The target is a CDP-glucose 4,6-dehydratase from Candidatus Accumulibacter, possibly just one domain of it. The site spans several strands and their flanking helices and loops, and the binder is a nanobody, numbered sequentially rather than by an antibody scheme.

Target: MEELVIQPAFWKDRRVLLTGHTGFKGSWLAMWLQSMGARVVGYALPPSTQPNLFELAGLARQMVSILADIRDPERLRRAFTDHPPEVVFHLAAQARINLFCP

Starting binder: QVQLQESGGGLEQAGDSLRLSCAASGLLFSWAPMGWFRQAPGKEREFVAYISYSGASTYYTNSVKGRFTISRDNAKNTVYLQMNSLKPEDTAVYYCARSNTIDYYEDESTYSYWGQGTQVTVSS

The predicted pose of the binder on its target:
Amino acid sequence: MEELVIQPAFWKDRRVLLTGHTGFKGSWLAMWLQSMGARVVGYALPPSTQPNLFELAGLARQMVSILADIRDPERLRRAFTDHPPEVVFHLAAQARINLFCP
Amino acid sequence: QVQLQESGGGLEQAGDSLRLSCAASGLLFSWAPMGWFRQAPGKEREFVAYISYSGASTYYTNSVKGRFTISRDNAKNTVYLQMNSLKPEDTAVYYCARSNTIDYYEDESTYSYWGQGTQVTVSS
């Protein structure tokens, strides 16, 4: 995972779905992936803090951002159907976190 | 940078067909939903059509349903609007735009990048 992230050429044109992009870590990851040329779609609840990095960086204008709950199976299915990813980062976590690529 | 370039506008007779194209450049935005809006003289810009990146979801304003078809060719980064059975009421500047989301697609505030527009004129 870490070696993959530090090789920018891998990410060029890569279709990435990122859950939790409105959080602090998710917003940084979205910006970093985009700086390497990845095409990022975010799926998360609205940011929970003010101020927050997501709004301060203007990410909603820079990427496709789906503001929805990961526990809504129809909305999540539609996101994958409308924007089929090659790589998934799952950061929208409560008690259980899985950071595995599919 | 995202750049959107509409083409294909022109003068048509009522009942004719016309196909608009929107070429998108800029790598970061080629994986995005797209929409068409139009603005008739003296009126506010209105939603016409929306297409998801995969093409699995399409939506139309009621006045064009059954007559207009939105499509896309992702290999060419191009979105199309096929306009059949044109009416004088379709006369407008047509804009393509890049959407930020999968919801509220009729609301122009959810679109962040716009083309310069192409004129469609339909005479009776």

The structures and every shift in binding are computed, and none has been checked by experiment. At the outset, the binder's CDR1 lays W31 against the target's strands, CDR2 presents serines to target D82, and CDR3 runs beside target S65 toward R75 and R78.

The first step, Y to F at position 53, is expected to leave binding about the same. Either ring only grazes target D82 and H83, so the CDR2 hydroxyl seems to add little. The starting design remains the best so far.

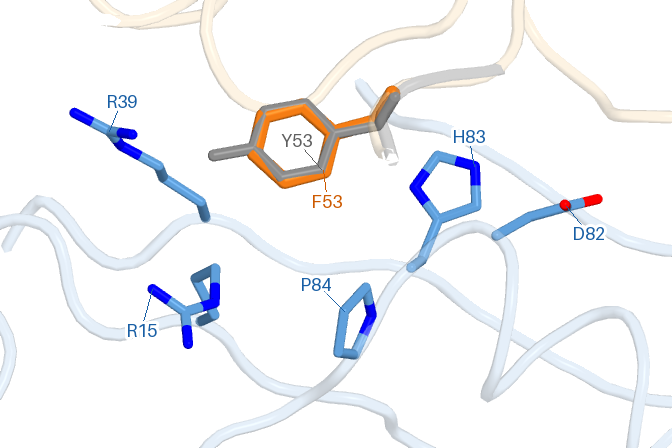
Y to F at position 53 near target D82 and H83, with the old side chain gray, the new one orange and target residues blue. The close-ups each come from a single predicted structure, whose polar contacts are dashed; only those that persist from model to model count as bonds in the text.

With L to W at position 27 and R to Y at position 98, the computed verdict is little change. The larger CDR1 side chain reaches target R39, while binder position 98 still only brushes target M63 and V64. Neither substitution is kept.

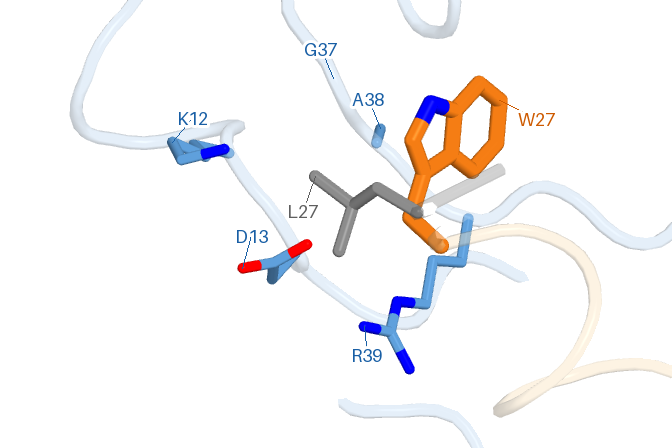
L to W at position 27, with target D13 and R39.

For W to R at position 31, I to D at position 102 and D to N at position 103, the model expects binding to fall sharply. No reliable pose emerges. The step removes a broadly packed ring, a nonpolar contact with target I66 and the charge pairing with target R75 and R78; any could be responsible.

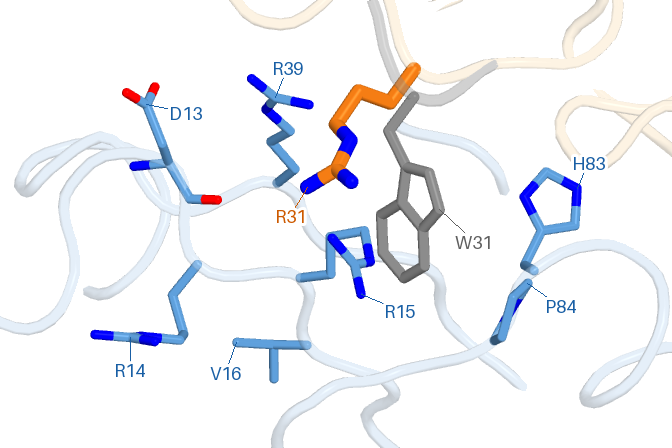
W to R at position 31, overlaid on the earlier pose, with target R15, V16 and H83.

Making A to P at position 32 with R to Y at position 98 would probably weaken binding. Both original residues barely meet the target, and the variant's placement is uncertain. Since the tyrosine was tolerated earlier, I suspect the proline, which could distort the backbone beside binder W31.

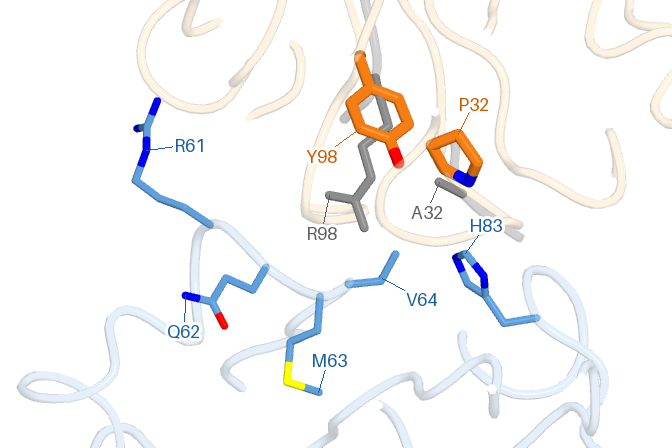
R to Y at position 98 and A to P at position 32, with target Q62, V64 and H83.

The predicted interaction for I to W at position 102 suffers. Isoleucine packs against target I66 and R78, its backbone hydrogen-bonding to R78. Tryptophan yields no dependable pose, suggesting too little room for so large a ring.

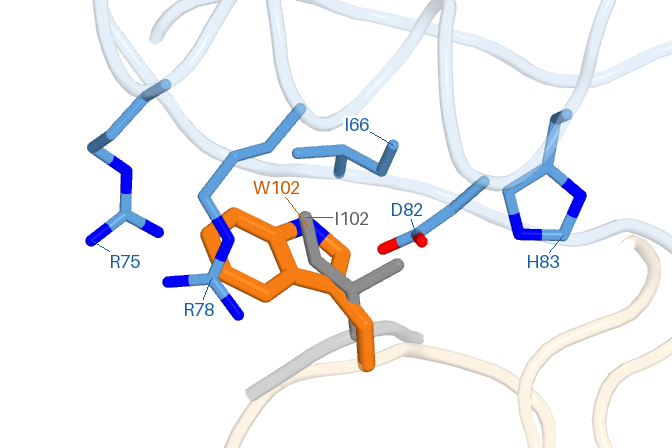
I to W at position 102, with target I66 and R78.

D to G at position 103 with E to M at position 108 is expected to weaken the complex greatly. The model cannot place this variant securely. Binder E108 has no lasting target contact, so the likelier cause is losing D103's salt bridges to target R75 and R78.

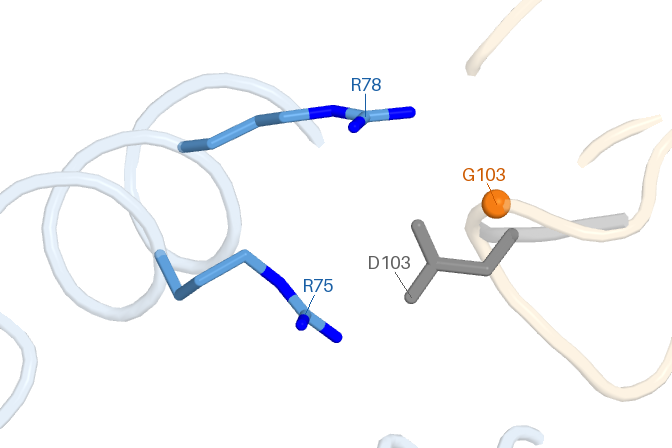
D to G at position 103, overlaid on the earlier pose, with target R75 and R78.

For S to K at position 52 with Y to G at position 59, the computed verdict is much worse. The serine hydrogen-bonds to target D82, and the tyrosine skims target R78. Lysine might seem a natural partner for aspartate, but no clear pose results; it may be too long, or glycine may loosen the binder's strand.

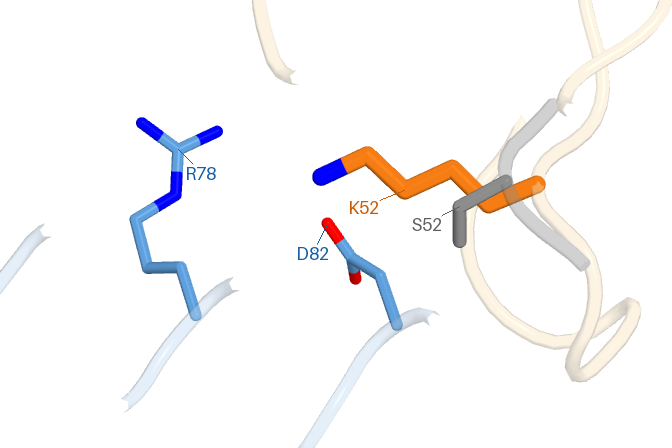
S to K at position 52, with target R78 and D82.

With L to T at position 28, I to V at position 102 and D to G at position 103, the model expects binding to drop steeply. The pose is unresolved. Binder L28 has no regular partner and valine is a modest trim, so suspicion again falls on the missing carboxylate.

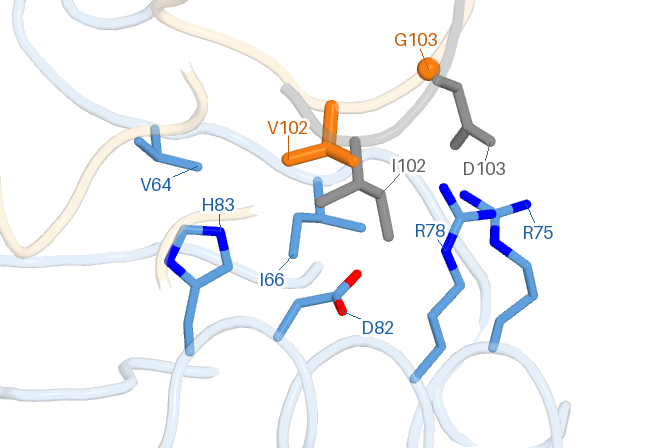
I to V at position 102 and D to G at position 103, overlaid on the earlier pose, with target I66, R75 and R78.

Changing W to S at position 31 would probably compromise binding. The indole covers target R15, V16, R39, V40, V41, H83 and P85, whereas the serine variant finds no convincing placement. This lone substitution argues that the patch needs a broad side chain.

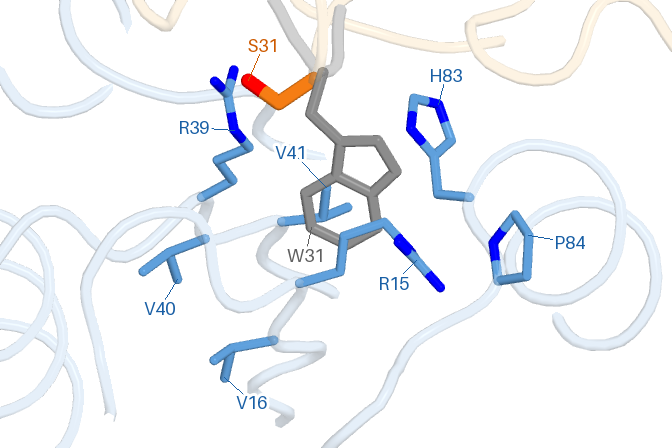
W to S at position 31, with target R15, R39, V41 and H83.

The modelled interaction for S to Y at position 112 benefits. Serine hardly reaches target R61, but the ring packs against both A60 and R61. Binder N100 also gains hydrogen bonds to their backbones and packs on target M63, so tyrosine may settle CDR3 more broadly. This becomes the best design so far.

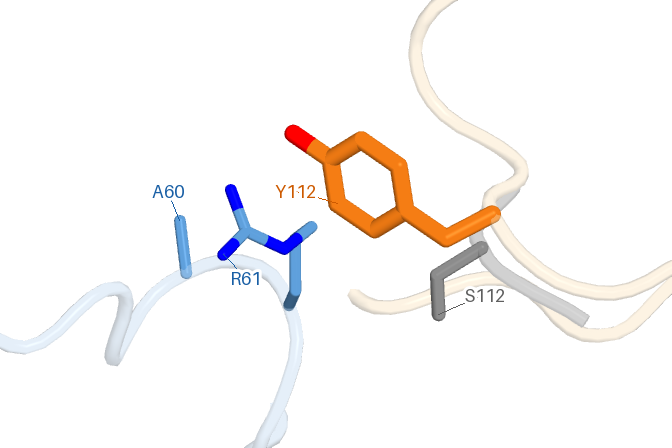
S to Y at position 112, with target A60 and R61.

S to D at position 54, S to T at position 57 and S to I at position 99 are together expected to weaken the complex severely. No trustworthy pose remains. Binder S54 and S57 both hydrogen-bond to target D82, which could repel an incoming aspartate, though crowding at position 57 or 99 is also possible.

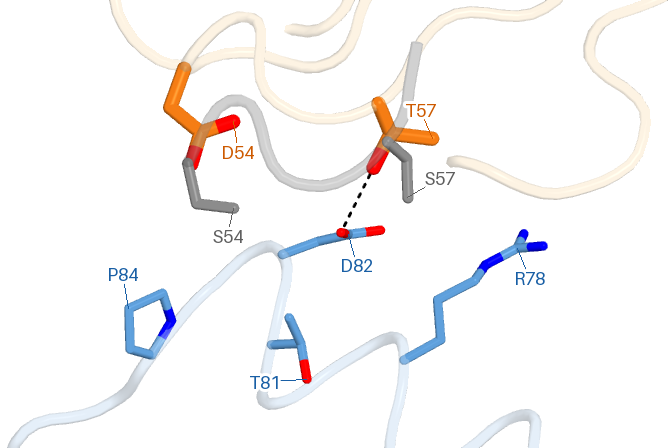
S to D at position 54 and S to T at position 57, with target T81 and D82.

For W to G at position 31 with Y back to S at position 112, the predicted verdict is worse. Glycine merely skirts the patch that tryptophan filled. The serine still packs on target R61 and bonds to its backbone, but no longer covers A60, and binder N100 loses its hold on target R61 and M63. Both substitutions plausibly contribute.

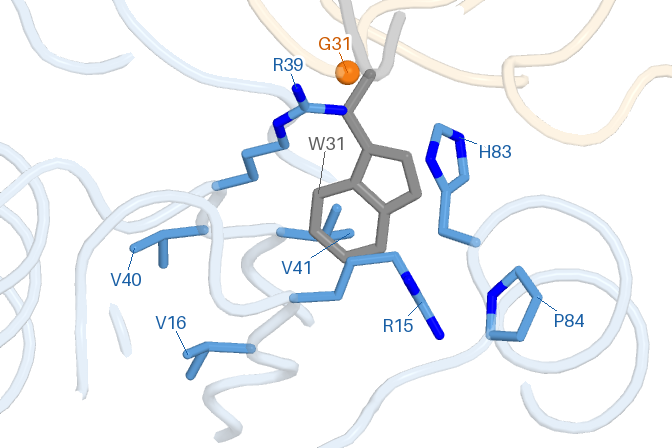
W to G at position 31, with target R15, R39, V41 and H83.

With L to W at position 27, T to S at position 101 and Y to E at position 113, the model expects binding roughly to hold. The tryptophan packs against target Q34 and R39, while the other two substitutions give up hydrogen bonds to the backbones of target S65 and R61. Gains and losses may cancel, and nothing is carried forward.

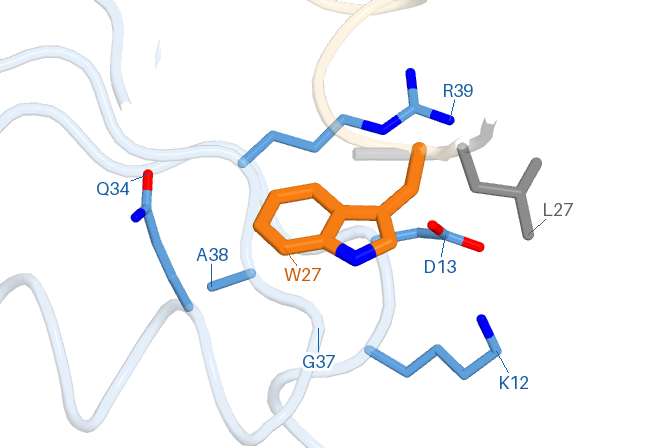
L to W at position 27, with target Q34 and R39.

Introducing S to M at position 57, S to F at position 99 and Y to D at position 113 would probably impair binding. The placement becomes doubtful. Methionine cannot reproduce the serine's hydrogen bond to target D82, the tyrosine that bonded to target R61 is gone, and phenylalanine adds bulk near target V64; their shares cannot be separated.

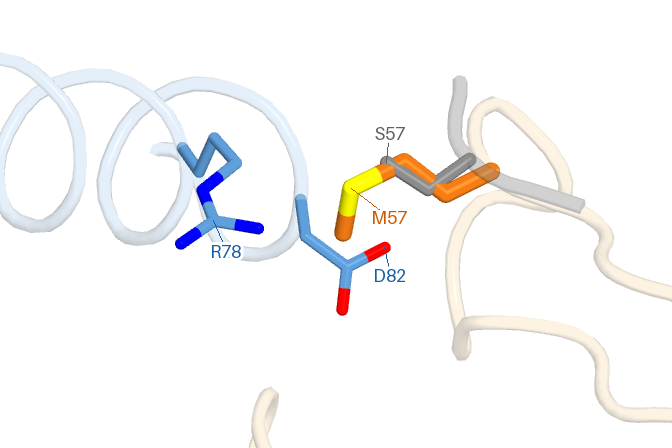
S to M at position 57, with target R78 and D82.

The predicted interaction for T to L at position 101 with I to P at position 102 benefits greatly. Leucine trades a hydrogen bond to the target's S65 backbone for packing on S65 and L67. Proline gives up target R78 and sits against V64 and I66, while binder W31 gains a backbone hydrogen bond to target H83. Compact nonpolar groups seem to suit this strand, and proline may stiffen the loop. The pair is kept in the best design so far.

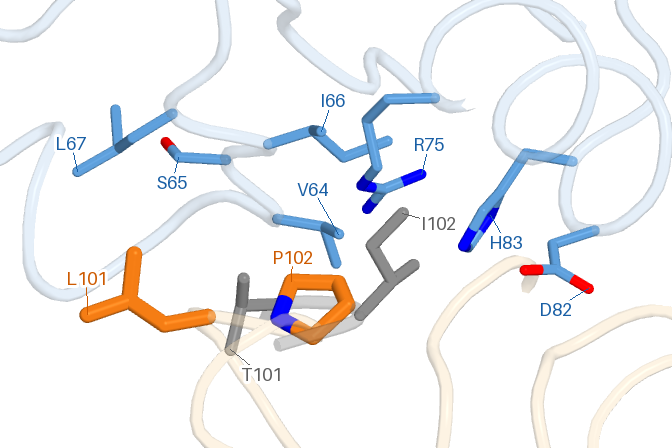
I to P at position 102 and T to L at position 101, with target V64, S65, I66 and L67.

L to Y at position 28 with A to S at position 32 is expected to leave the complex much as it is. Binder position 28 shifts its glancing contact from target Q62 to Q34 and A38, and position 32 stays marginal near target V64. Neither gains a real grip, and neither is kept.

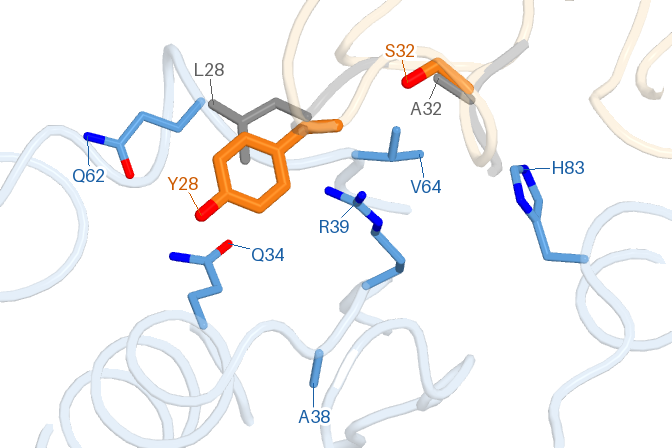
L to Y at position 28 and A to S at position 32, with target Q34, A38 and V64.

For M to L at position 34, S to A at position 52 and N to V at position 100, the computed verdict is improved. Valine loses the hydrogen bond to target R61 but packs on Q62 and M63, preserving the backbone pairing with S65. Alanine gives up its hydrogen bond to target D82, while binder S54 and S57 each gain one to that residue. Binder position 34 stays out of contact. Closer packing may explain the gain, and all three join the best design so far.

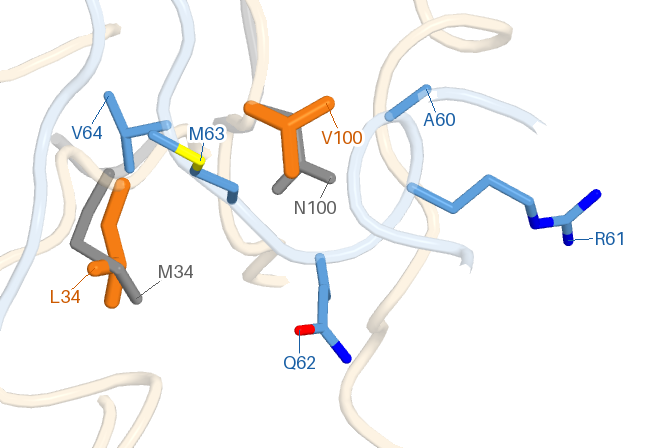
N to V at position 100 and M to L at position 34, with target Q62 and M63.

With W to F at position 31 and D to F at position 103, the model expects binding to fall a long way. It finds no credible pose. Phenylalanine offers less surface than the indole and no charge for target R75 and R78, so even a retained aromatic at position 31 does not rescue this pair.

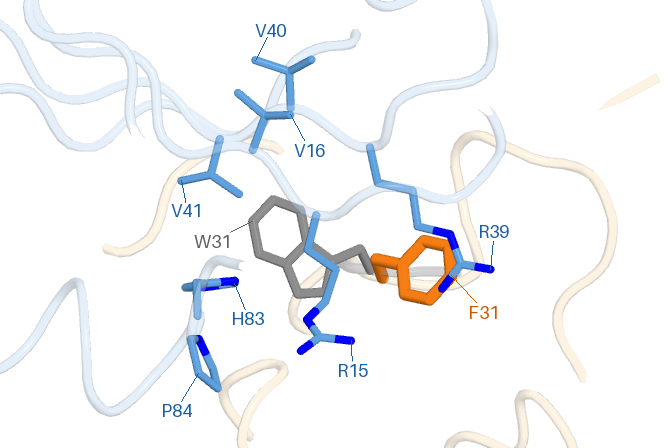
W to F at position 31, overlaid on the earlier pose, with target R15, R39 and H83.

Combining Y to N at position 53, S to E at position 99 and P to E at position 102 would probably damage binding badly. The arrangement is again uncertain. Binder Y53 and S99 make only light contacts, but P102 rests on target V64 and I66. Charge beside these nonpolar residues is a plausible culprit, though no substitution is isolated.

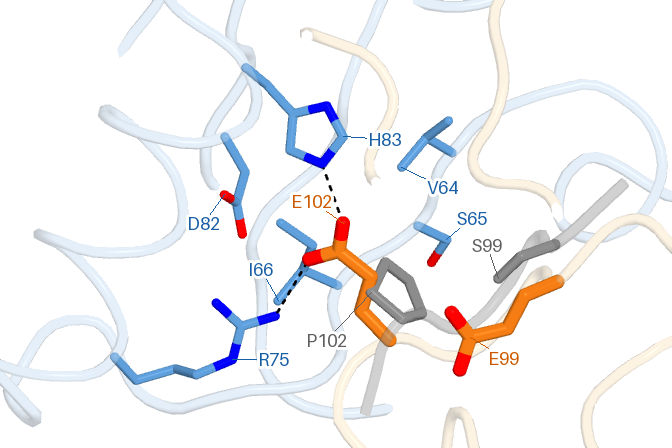
P to E at position 102 and S to E at position 99, with target V64 and I66.

The best design overall carries L34, A52, V100, L101, P102 and Y112. It is predicted to bind far better than the start, with a confidently modelled interface.

Final binder: QVQLQESGGGLEQAGDSLRLSCAASGLLFSWAPLGWFRQAPGKEREFVAYIAYSGASTYYTNSVKGRFTISRDNAKNTVYLQMNSLKPEDTAVYYCARSVLPDYYEDESTYYYWGQGTQVTVSS

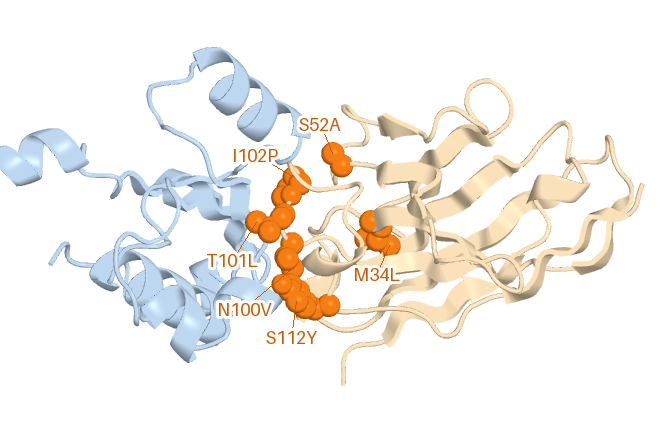
The whole final complex, with the target pale blue, the binder pale orange and side chains that differ from the start as orange spheres.

The predictions favor tryptophan at binder position 31, spread over target R15, V16, R39, V40, V41 and H83, and aspartate at 103, facing target R75 and R78. Every variant lacking that aspartate fares far worse, although it is never changed alone. Around target D82, they favor small CDR2 residues: alanine at 52 and hydrogen-bonding serines at 54 and 57. Along target Q62 to L67, they favor valine, leucine and proline at binder positions 100 to 102, with the backbone pairing to S65 intact, and nearby a tyrosine at 112 against target R61.

They disfavor shrinking position 31, neutralizing 103 or putting a large ring at 102. Less certainly, since the evidence comes from combined substitutions, they disfavor charge at 102 and bulky or charged side chains at 52, 54, 57 and 99. Extra bulk at binder positions 27 and 28 brings no clear predicted gain.